# Sequence changes at the interface between an antibody Fv and a CarD C-terminal domain-containing protein

The target was the CarD C-terminal domain-containing protein from *Clostridium*, possibly a single domain of it.

Target sequence: MRKIISKGYMTSLINDMTNMETLWIDDEKTRNKQFKTMLKSGKCEDLIKLIFNKRYSKSISKKLNKADKEIIKEAERLLNEEFAVILNISPNEVNSYISSQIS

Starting binder, an antibody Fv: VH: QVQLQQSGPELVRPGVSVKISCKGSGYTFTKYAIHWVKQSHAKSLEWIGVFFTNIDDINYNQKFKGRATMTVDKSSSTAYMELARLTSEDSAIYYCARGLTIRLLELTMAYWGQGTSVTVSS VL: DIVLTQSPASLAVSLGQRATISCRASESVDEDFFSWLNWFQQKPGQPPKLLISAGSKRASGVPARFIGSGSGTDFSLNIHPVEEDDTAMYFCQQIDNQPLTFGGGTKLEIK

Modelled complex:
């Protein structure tokens, strides 16, 4: 696991979230391999992109398989834990914080 | 800069079809989703569907599936919506609209055409 | 289908005062970090104009007096202070689930 990012960098990621590009990969094996690579990187950008693949697949009416959903769930957990440390709040408060900063 | 120019008003008889055009300019047409929306004279808004031009895929509102056909001509940057078997209930203004961003907010209809009035007369 | 119920159906507000328009969803439209709810303004003879995306984010060029708020199933659009140019129909829209659906609209008139 890499070092925790700075609060300044976290703030920049939050401000840029709606502009992050996500790529949908139709082939299940290729997508799962890419998702595993992104999760293993542990970079907050990659974790955010993984989470947003859930939204993007829904928007274009494509289905995530069980393996994809498990990787995305782990990405959500890791992102929330890191942001919670940076912000000195509980992990379950992170989504509300992010939402308040985007507005 | 971003502009969606729709075709002119249509007056048609019941039972025929109408095909409405929507020409996009001022942006890269093939990157952004195009939506179609119906607005009846009761001012209600109904989503007809979305064409995802970047992946050539379409999602229809089930209410319009089988009657509405959305197509795109990428070479002319023009989207089309054809509505078949028209009745008086189809008399409305029809809008095309472009998504706000390429990905996350592509379902947010940020740029709208001027609307195309369709009147179905007996 | 997610049903959006707007209230009131119409209101008249004195120049410079606050207008509050409510939108209630039949189920939560929250996902990830966003409320997937938009607000539109529509003046007579014009297409809808995007005011608010993602529950609270003002679209480009929209004045700060337009404030979207809320989460889950309960949302509001506040306009303060209202100006004469604000006479219009206002619609909420959810983009959380397809089919995308709109509220029934609220007519705002400035006295």
């Amino acid at each position: 696991m890499r070092k925790i990012i700075s609060k300044g960098y976290m703030t920049s990621l939050i401000n840029d979230m709606t502009n992050m590009e996500t790529l949908w990969i139709d082939d299940e094996k290729t997508r799962n391999k890419q998702f595993k690579t992104m999760l293993k990187s542990g970079k907050c950008e990659d974790l955010i992109k993984l989470i947003f693949n859930k939204r993007y697949s829904k928007s274009i009416s494509k289905k995530l398989n069980k393996a994809d959903k498990e990787i995305i769930k782990e990405a959500e957990r890791l992102l929330n834990e890191e942001f919670a440390v940076i912000l000195n709040i509980s992990p379950n408060e992170v989504n509300s914080y992010i939402s308040s900063q985007i507005s | 800069q971003v502009q969606l120019q729709q075709s002119g008003p249509e007056l048609v008889r019941p039972g025929v079809s109408v095909k409405i055009s929507c020409k996009g300019s001022g942006y890269t047409f093939t990157k952004y989703a195009i939506h179609w929306v119906k607005q009846s004279h009761a001012k209600s808004l109904e989503w007809i569907g979305v064409f995802f031009t970047n992946i050539d895929d379409i999602n229809y509102n089930q209410k319009f599936k089988g009657r509405a056909t959305m197509t795109v001509d990428k070479s002319s940057s023009t989207a089309y919506m054809e509505l078949a078997r028209l009745t008086s209930e189809d008399s409305a203004i029809y809008y095309c609209a472009r998504g706000l961003t390429i990905r996350l907010l592509e379902l947010t209809m940020a740029y709208w055409g001027q609307g195309t009035s369709v009147t179905v007369s007996s | 289908d997610i049903v959006l119920t707007q209230s009131p159906a119409s209101l008249a507000v004195s120049l410079g005062q606050r207008a509050t328009i409510s939108c209630r969803a039949s189920e939560s439209v929250d996902e990830d970090f966003f409320s997937w709810l938009n607000w539109f303004q529509q003046k007579p003879g014009q297409p809808p104009k995007l005011l608010i995306s993602a529950g609270s984010k003002r679209a480009s060029g929209v004045p700060a007096r337009f404030i979207g708020s809320g989460s889950g199933t309960d949302f509001s659009l506040n306009i303060h202070p209202v100006e004469e140019d604000d006479t219009a129909m206002y619609f909420c829209q959810q983009i959380d689930n397809q089919p995308l659906t709109f509220g029934g609209g609220t007519k705002l008139e400035i006295k």

Nothing here was tested at the bench: the structures, like every effect on binding, are a model's predictions.

## CDR-H3 and its neighbouring loops

The first variant, H:L104N + H:E106R + H:L107I, probably impaired binding severely, by the model's estimate. Residues prefixed H: or L: belong to the binder's heavy or light chain, numbered sequentially along each; those without a prefix belong to the target. All three changes lay in CDR-H3, where H:Leu104 had packed on Thr18, Phe52 and Arg55, H:Glu106 on Tyr56, and H:Leu107 on Ser59. The new side chains could not be placed reliably. Polar Asn was probably a poor substitute for Leu beside Phe52, but the three effects cannot be separated. The starting design remained the running best.

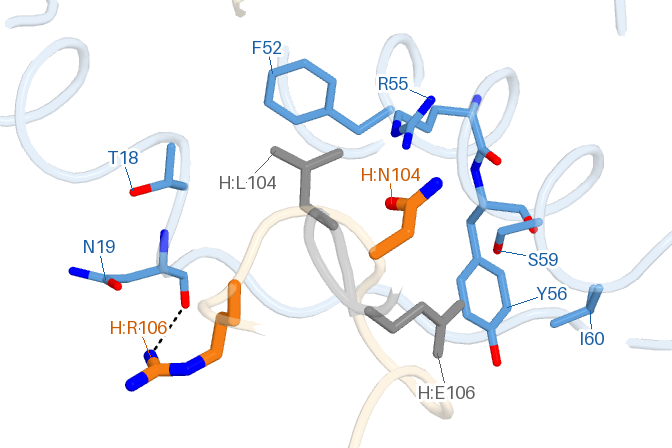
H:L104N and H:E106R near Thr18, Phe52, Arg55 and Tyr56, with the old side chains in gray, the new ones in orange and the target's residues in blue. Throughout, dashed lines are the polar contacts of just the one model drawn; the text goes by what most predictions agree on, which may be fewer bonds.

Substitution set H:F52L + L:W36Q + L:D96E; standing against the running best: predicted to underperform it by a wide margin. In CDR-H2, H:Phe52 had packed on Ile60; in CDR-L1, L:Trp36 had packed on Arg55. In CDR-L3, L:Asp96 had formed salt bridges with Arg55 and Lys58, along with hydrogen bonds from its backbone to both. The model gave no trustworthy placement for the replacements. Two aromatic rings were lost at once, which may have cost apolar contact, though L:D96E could equally have contributed. The running best was kept.

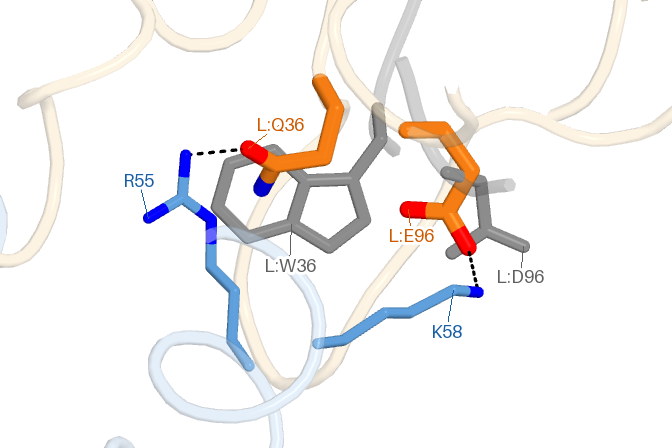
L:D96E and L:W36Q beside target residues Arg55 and Lys58.

## CDR-H2 and the light-chain loops

Grafting H:N59Y + L:D32E onto the running best was predicted to loosen its grip on the target. In CDR-H2, H:Asn59 had hydrogen-bonded to Ser61; H:Tyr59 instead packed on Ile60 and Ser61 and hydrogen-bonded to the backbone of Ile60. In CDR-L1, L:Asp32 had packed on Ile51 and paired with Lys54, despite lying close to the like-charged Glu76. L:Glu32 kept only the Ile51 contact. Losing the Lys54 salt bridge may explain the decline, although H:Glu106 also lost its contact with Tyr56. Neither change was carried forward.

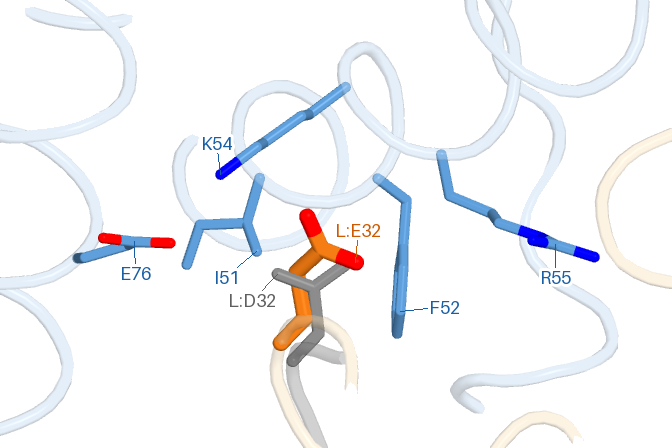
L:D32E near target residues Ile51, Lys54 and Glu76.

The interaction between the target and the H:I55Q + H:N59W + L:S56A variant was predicted to suffer badly. H:Ile55 had packed on Ile60, and its CDR-H2 neighbour H:Asn59 had hydrogen-bonded to Ser61, while L:Ser56 in CDR-L2 had made only slight contact with Ser103. None of the new side chains had a dependable modelled position. Polar Gln probably suited the surface of Ile60 less well than Ile did, but the bulky Trp may also have been to blame. The variant was set aside.

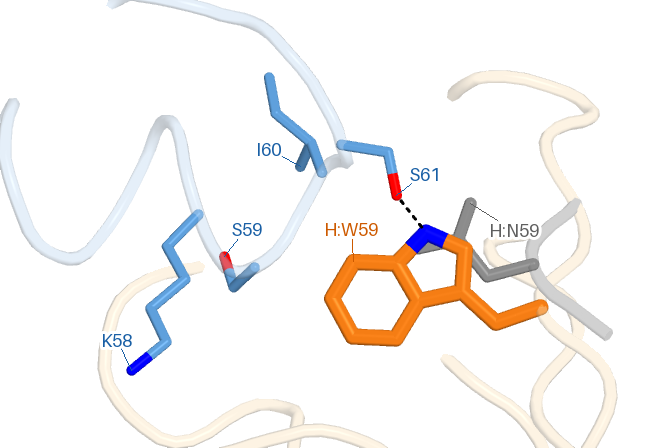
H:N59W near target residues Ser59, Ile60 and Ser61.

With H:R103A + L:D32T + L:W36P, the binder appeared, in the model, to bind the target about as tightly. H:Arg103, in CDR-H3, had packed on Glu21 and Tyr56 and hydrogen-bonded to the backbone of Thr22; H:Ala103 packed on Phe52 instead. L:Thr32 replaced the salt bridge to Lys54 with a hydrogen bond, and its backbone hydrogen-bonded to Arg55. L:Pro36 hardly met Arg55. Elsewhere, L:Asp30 gained a salt bridge with Lys54, while H:Asn59 lost its bond to Ser61. Such gains and losses may have offset one another. The running best did not change.

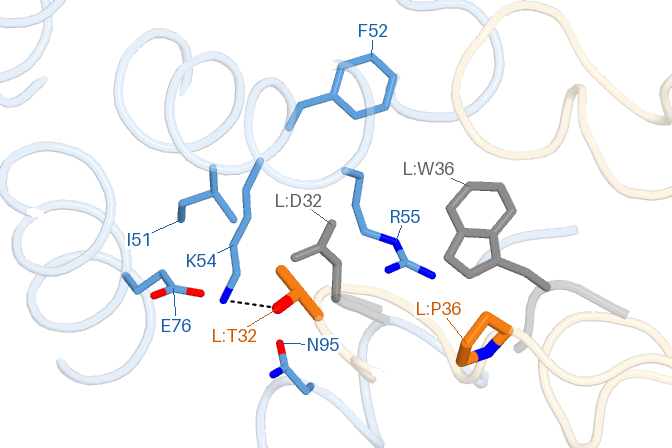
L:D32T and L:W36P near target residues Ile51, Lys54, Arg55 and Glu76.

The variant L:E31Q + L:W36V probably impaired binding, according to the prediction. Both positions were in CDR-L1. L:Glu31 had formed a salt bridge with Lys58, whereas L:Gln31 packed on Arg55. L:Val36 still packed on Arg55, as L:Trp36 had. Neutral Gln could not preserve the charge pairing, a likely contributor to the loss. Contacts with Thr18 from L:Phe34 and L:Lys57 also disappeared, however, and the two changes were not separated. Neither was retained.

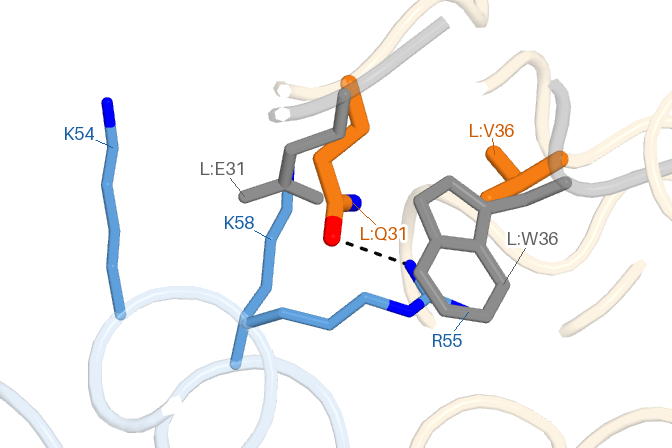
L:E31Q and L:W36V near target residues Lys54, Arg55 and Lys58.

Substitution set H:F52Y + H:I55V + L:F34L; standing against the running best: predicted to underperform it by a wide margin. H:Phe52 and H:Ile55 had both packed on Ile60 from CDR-H2, while L:Phe34 in CDR-L1 had packed on Thr18, Phe52 and Ile102. All three substitutes were fairly conservative, yet the model could not settle their positions. Smaller side chains at H:55 and L:34 may have filled less apolar space, but the contacts cannot show which change mattered. The running best stood.

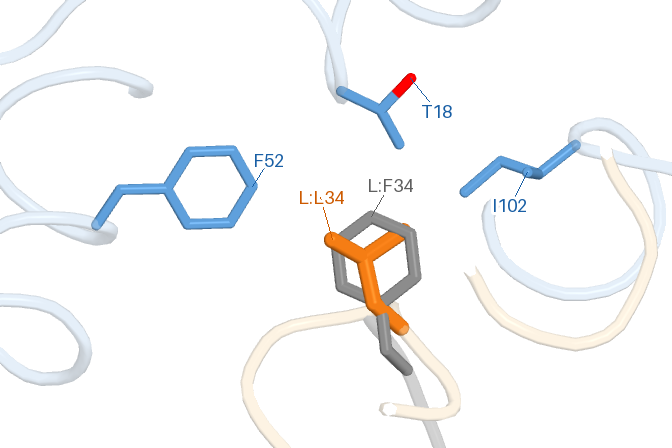
L:F34L near target residues Thr18, Phe52 and Ile102.

Grafting L:E31Q + L:F33E onto the running best was predicted to loosen its grip on the target. L:Phe33, in CDR-L1, had packed among Met17, Ile51, Phe52, Asn95 and Ile98. L:Glu33 touched only Asn95, with hydrogen bonds from its side chain to Ser96 and from its backbone to Ser99. L:Gln31 exchanged the Lys58 salt bridge for hydrogen bonds to Arg55 and Lys58. The whole pose shifted, and H:Arg103 lost its contacts with Glu21, Thr22 and Tyr56. A charged Glu was probably ill suited to so apolar a cleft. The pair was dropped.

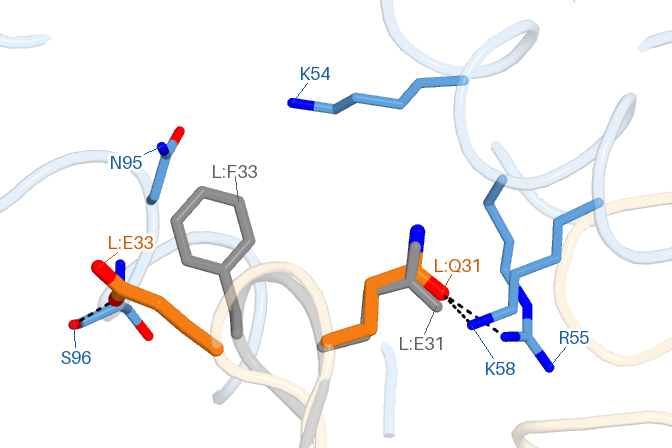
L:F33E and L:E31Q near target residues Arg55, Lys58, Asn95 and Ser96, with the old binder laid onto the new pose.

## CDR-H3 around Thr22

The interaction between the target and the H:R103E variant was predicted to benefit. In CDR-H3, H:Arg103 had packed on Glu21 and Tyr56 and hydrogen-bonded to the backbone of Thr22. H:Glu103 kept that bond and the Tyr56 contact, packed on Thr22 and added a hydrogen bond to its side chain. It no longer packed on Glu21. The additional polar contact with Thr22 may account for the gain, which belonged to this single change. H:R103E was carried forward, making a new running best.

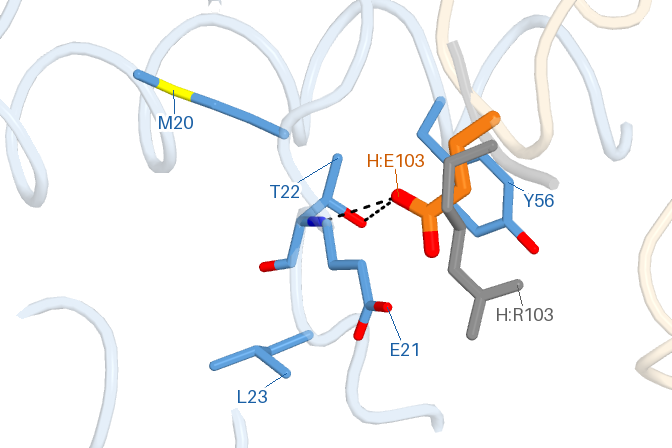
H:R103E near target residues Glu21, Thr22 and Tyr56.

With H:L105I, the binder appeared, in the model, to bind the target less tightly. H:Leu105, also in CDR-H3, had packed on Thr18. H:Ile105 packed on Phe52, Arg55 and Tyr56 instead, and its backbone hydrogen-bonded to Arg55. The neighbours moved too: H:Glu103 lost its hydrogen bond to the Thr22 side chain and its contact with Tyr56, while H:Leu104 left Thr18 for Tyr56. The branched Ile may have disturbed the loop, cancelling its own new contacts. H:Leu105 was therefore kept.

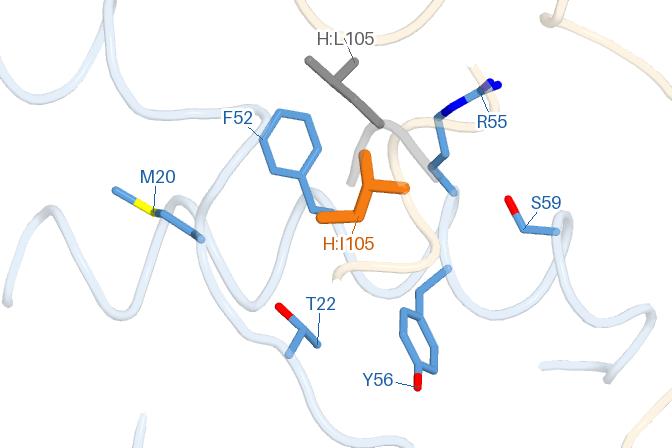
H:L105I near target residues Thr22, Phe52, Arg55 and Tyr56, with the old binder laid onto the new pose.

## CDR-H2 against Ile60, and the CDR-L1 cleft

The H:F52Y variant probably impaired binding, by the model's estimate. Both H:Phe52 and H:Tyr52 packed on Ile60 from CDR-H2, and the Tyr side chain added a hydrogen bond to the backbone of Ser59. The contacts therefore did not explain the decline; the added polarity may have carried a cost that they do not reveal. As the only change, it showed that Phe was favoured here over its close relative. H:Phe52 stayed.

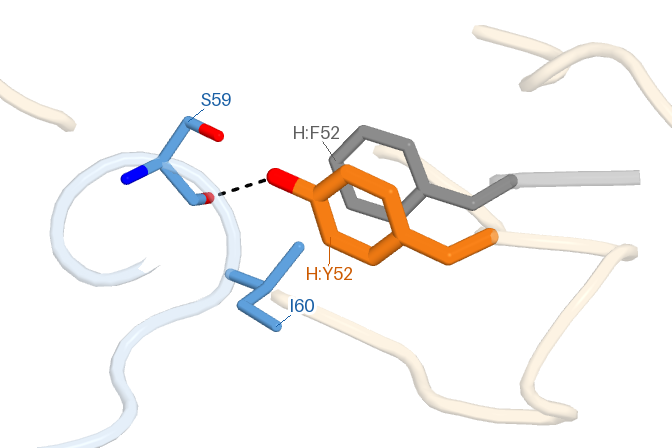
H:F52Y near target residues Ser59 and Ile60.

Substitution set H:L105F + L:F33Y; standing against the running best: predicted to outperform it. H:Phe105 packed on Thr18, as H:Leu105 had. L:Tyr33 stayed on Ile51, Phe52, Leu79, Asn95 and Ile98 but lost Met17; its side chain hydrogen-bonded to Asn80 and its backbone to Ser99. The larger aromatic ring in CDR-H3 and the new polar contacts in CDR-L1 may both have helped, but their shares are unknown. Both changes joined H:R103E in the new running best.

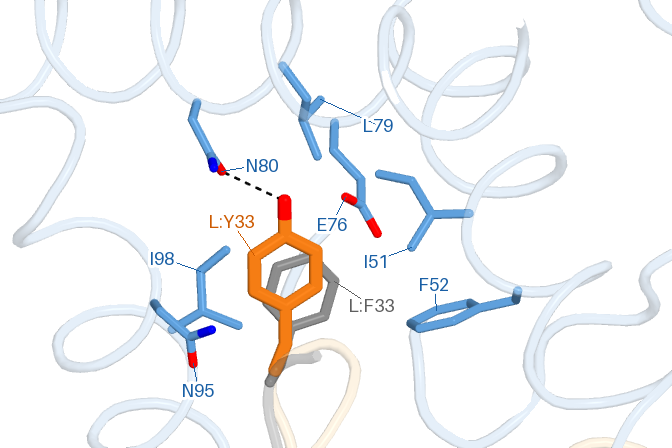
L:F33Y near target residues Ile51, Phe52, Leu79, Asn80 and Ile98.

Grafting H:D57Y + L:Q98Y onto the running best was predicted to leave its grip on the target about the same. In CDR-H2, H:Asp57 by now made only slight contact with Lys62; H:Tyr57 packed on Ile60 and Ser61 and hydrogen-bonded to Ser61. In CDR-L3, L:Tyr98 kept the hydrogen bond that L:Gln98 had made to the backbone of Ser59 and also packed there. Against these gains, H:Asn59 lost its hydrogen bonds to Ser59 and Ser61, possibly balancing the account. Neither Tyr was adopted.

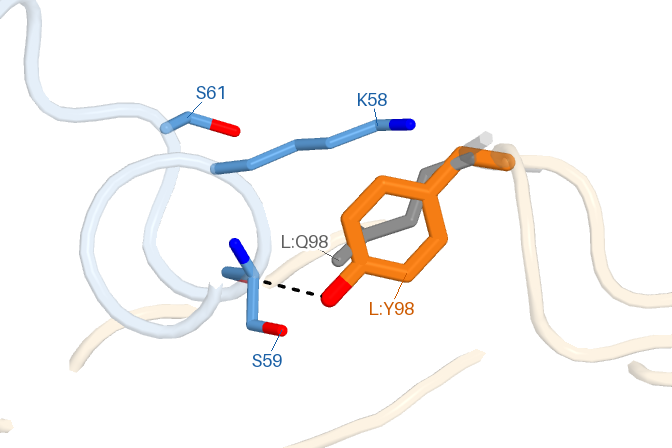
L:Q98Y near target residues Lys58, Ser59 and Ser61.

## The polar edge of CDR-H2, and CDR-L2

The interaction between the target and the H:F52Y + H:N59G variant was predicted to suffer. H:Tyr52 again packed on Ile60 and hydrogen-bonded to the backbone of Ser59. H:Asn59 had hydrogen-bonded to that backbone and to Ser61, whereas H:Gly59 made no lasting contact. Without a side chain, Gly could not replace those bonds, a plausible part of the loss alongside H:F52Y. Both original residues remained.

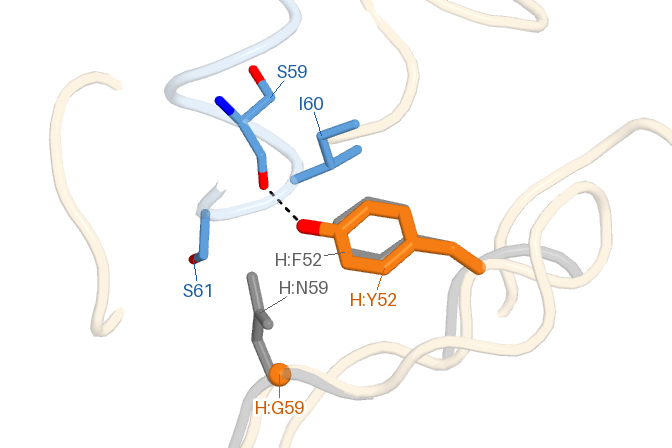
H:F52Y and H:N59G near target residues Ser59, Ile60 and Ser61.

With H:I55A + H:N59G + L:S56G, the binder appeared, in the model, to bind the target far less tightly. H:Ile55 had packed on Ile60, H:Asn59 had hydrogen-bonded to Ser61 and the backbone of Ser59, and L:Ser56 in CDR-L2 had hydrogen-bonded to Ser103. None of the replacements held a stable contact. Cutting back three side chains together probably removed both apolar and polar support, though no single change can be blamed. The running best was unchanged.

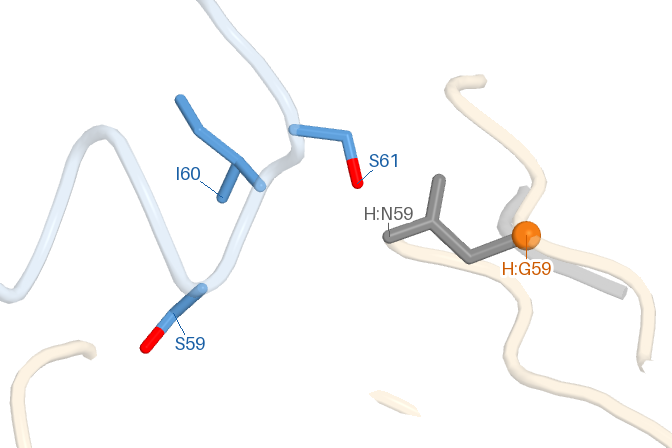
H:N59G near target residues Ser59, Ile60 and Ser61.

## CDR-H3, CDR-L1 and CDR-L3 together

The variant H:E103Y + L:Y33F + L:D96N probably improved binding, according to the prediction. H:Glu103 gave up its hydrogen bonds to Thr22, and H:Tyr103 packed on Thr22, Leu23, Trp24 and Tyr56. L:Phe33, the starting residue, regained Met17 but lost the bonds to Asn80 and Ser99. L:Asn96 lost the salt bridges of L:Asp96, keeping a side-chain hydrogen bond to Arg55 and a backbone one to Lys58. Aromatic packing by H:Tyr103 may have outweighed these losses, but the changes were not isolated. All three were carried forward.

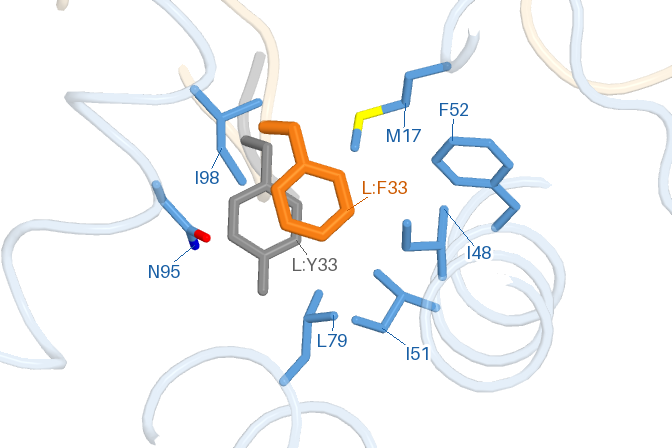
L:Y33F near target residues Met17, Ile51, Phe52, Leu79 and Ile98.

This last variant was the overall best, predicted to bind far better than the starting design. It differed from the start by H:R103Y, H:L105F and L:D96N.

Final binder: VH: QVQLQQSGPELVRPGVSVKISCKGSGYTFTKYAIHWVKQSHAKSLEWIGVFFTNIDDINYNQKFKGRATMTVDKSSSTAYMELARLTSEDSAIYYCARGLTIYLFELTMAYWGQGTSVTVSS VL: DIVLTQSPASLAVSLGQRATISCRASESVDEDFFSWLNWFQQKPGQPPKLLISAGSKRASGVPARFIGSGSGTDFSLNIHPVEEDDTAMYFCQQINNQPLTFGGGTKLEIK

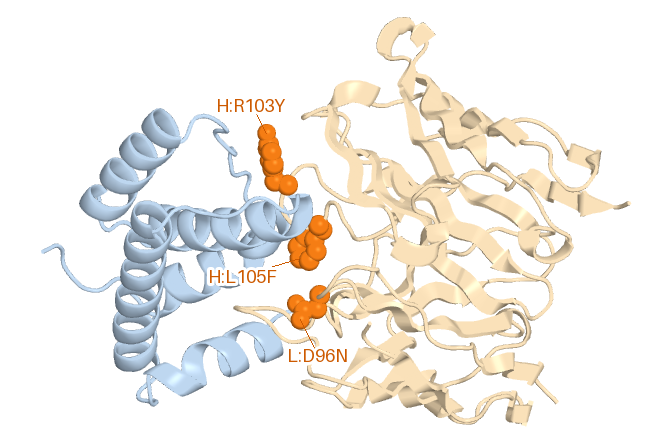
The whole final complex, with the target in pale blue, the binder in pale orange and the side chains that differ from the start as orange spheres.

## What this target wants from a binder

The predictions favoured an aromatic residue at L:33, in the cleft formed by Met17, Ile51, Phe52, Leu79, Asn95 and Ile98. Phe and Tyr both appeared in improved designs, while the set containing Glu lost ground. Phe at L:34 seemed worth keeping, though Leu was tried only in company.

In CDR-H2, Phe was the choice at H:52: Tyr was worse even alone. An apolar Ile at H:55 and a hydrogen-bonding Asn at H:59 were also favoured, but less certainly, since their replacements always came with other changes.

In CDR-H3, H:103 accepted different chemistry. Glu improved on Arg by itself, and Tyr came with a further gain. At H:105, Ile was worse than Leu, while Phe arrived in an improved pair.

Near Lys54, Arg55 and Lys58, acidic residues at L:31 and L:32 looked useful. Both sets with Gln at L:31 declined; at L:32, Glu did not substitute well for Asp, though Thr was tolerated in one mixed set. A negative charge at L:96 was not essential, as Asn featured in the best design. L:Trp36 remained ambiguous.

On these predictions, a binder should avoid charge in the apolar cleft, added polarity at H:52, and stripping side chains from the CDR-H2 edge.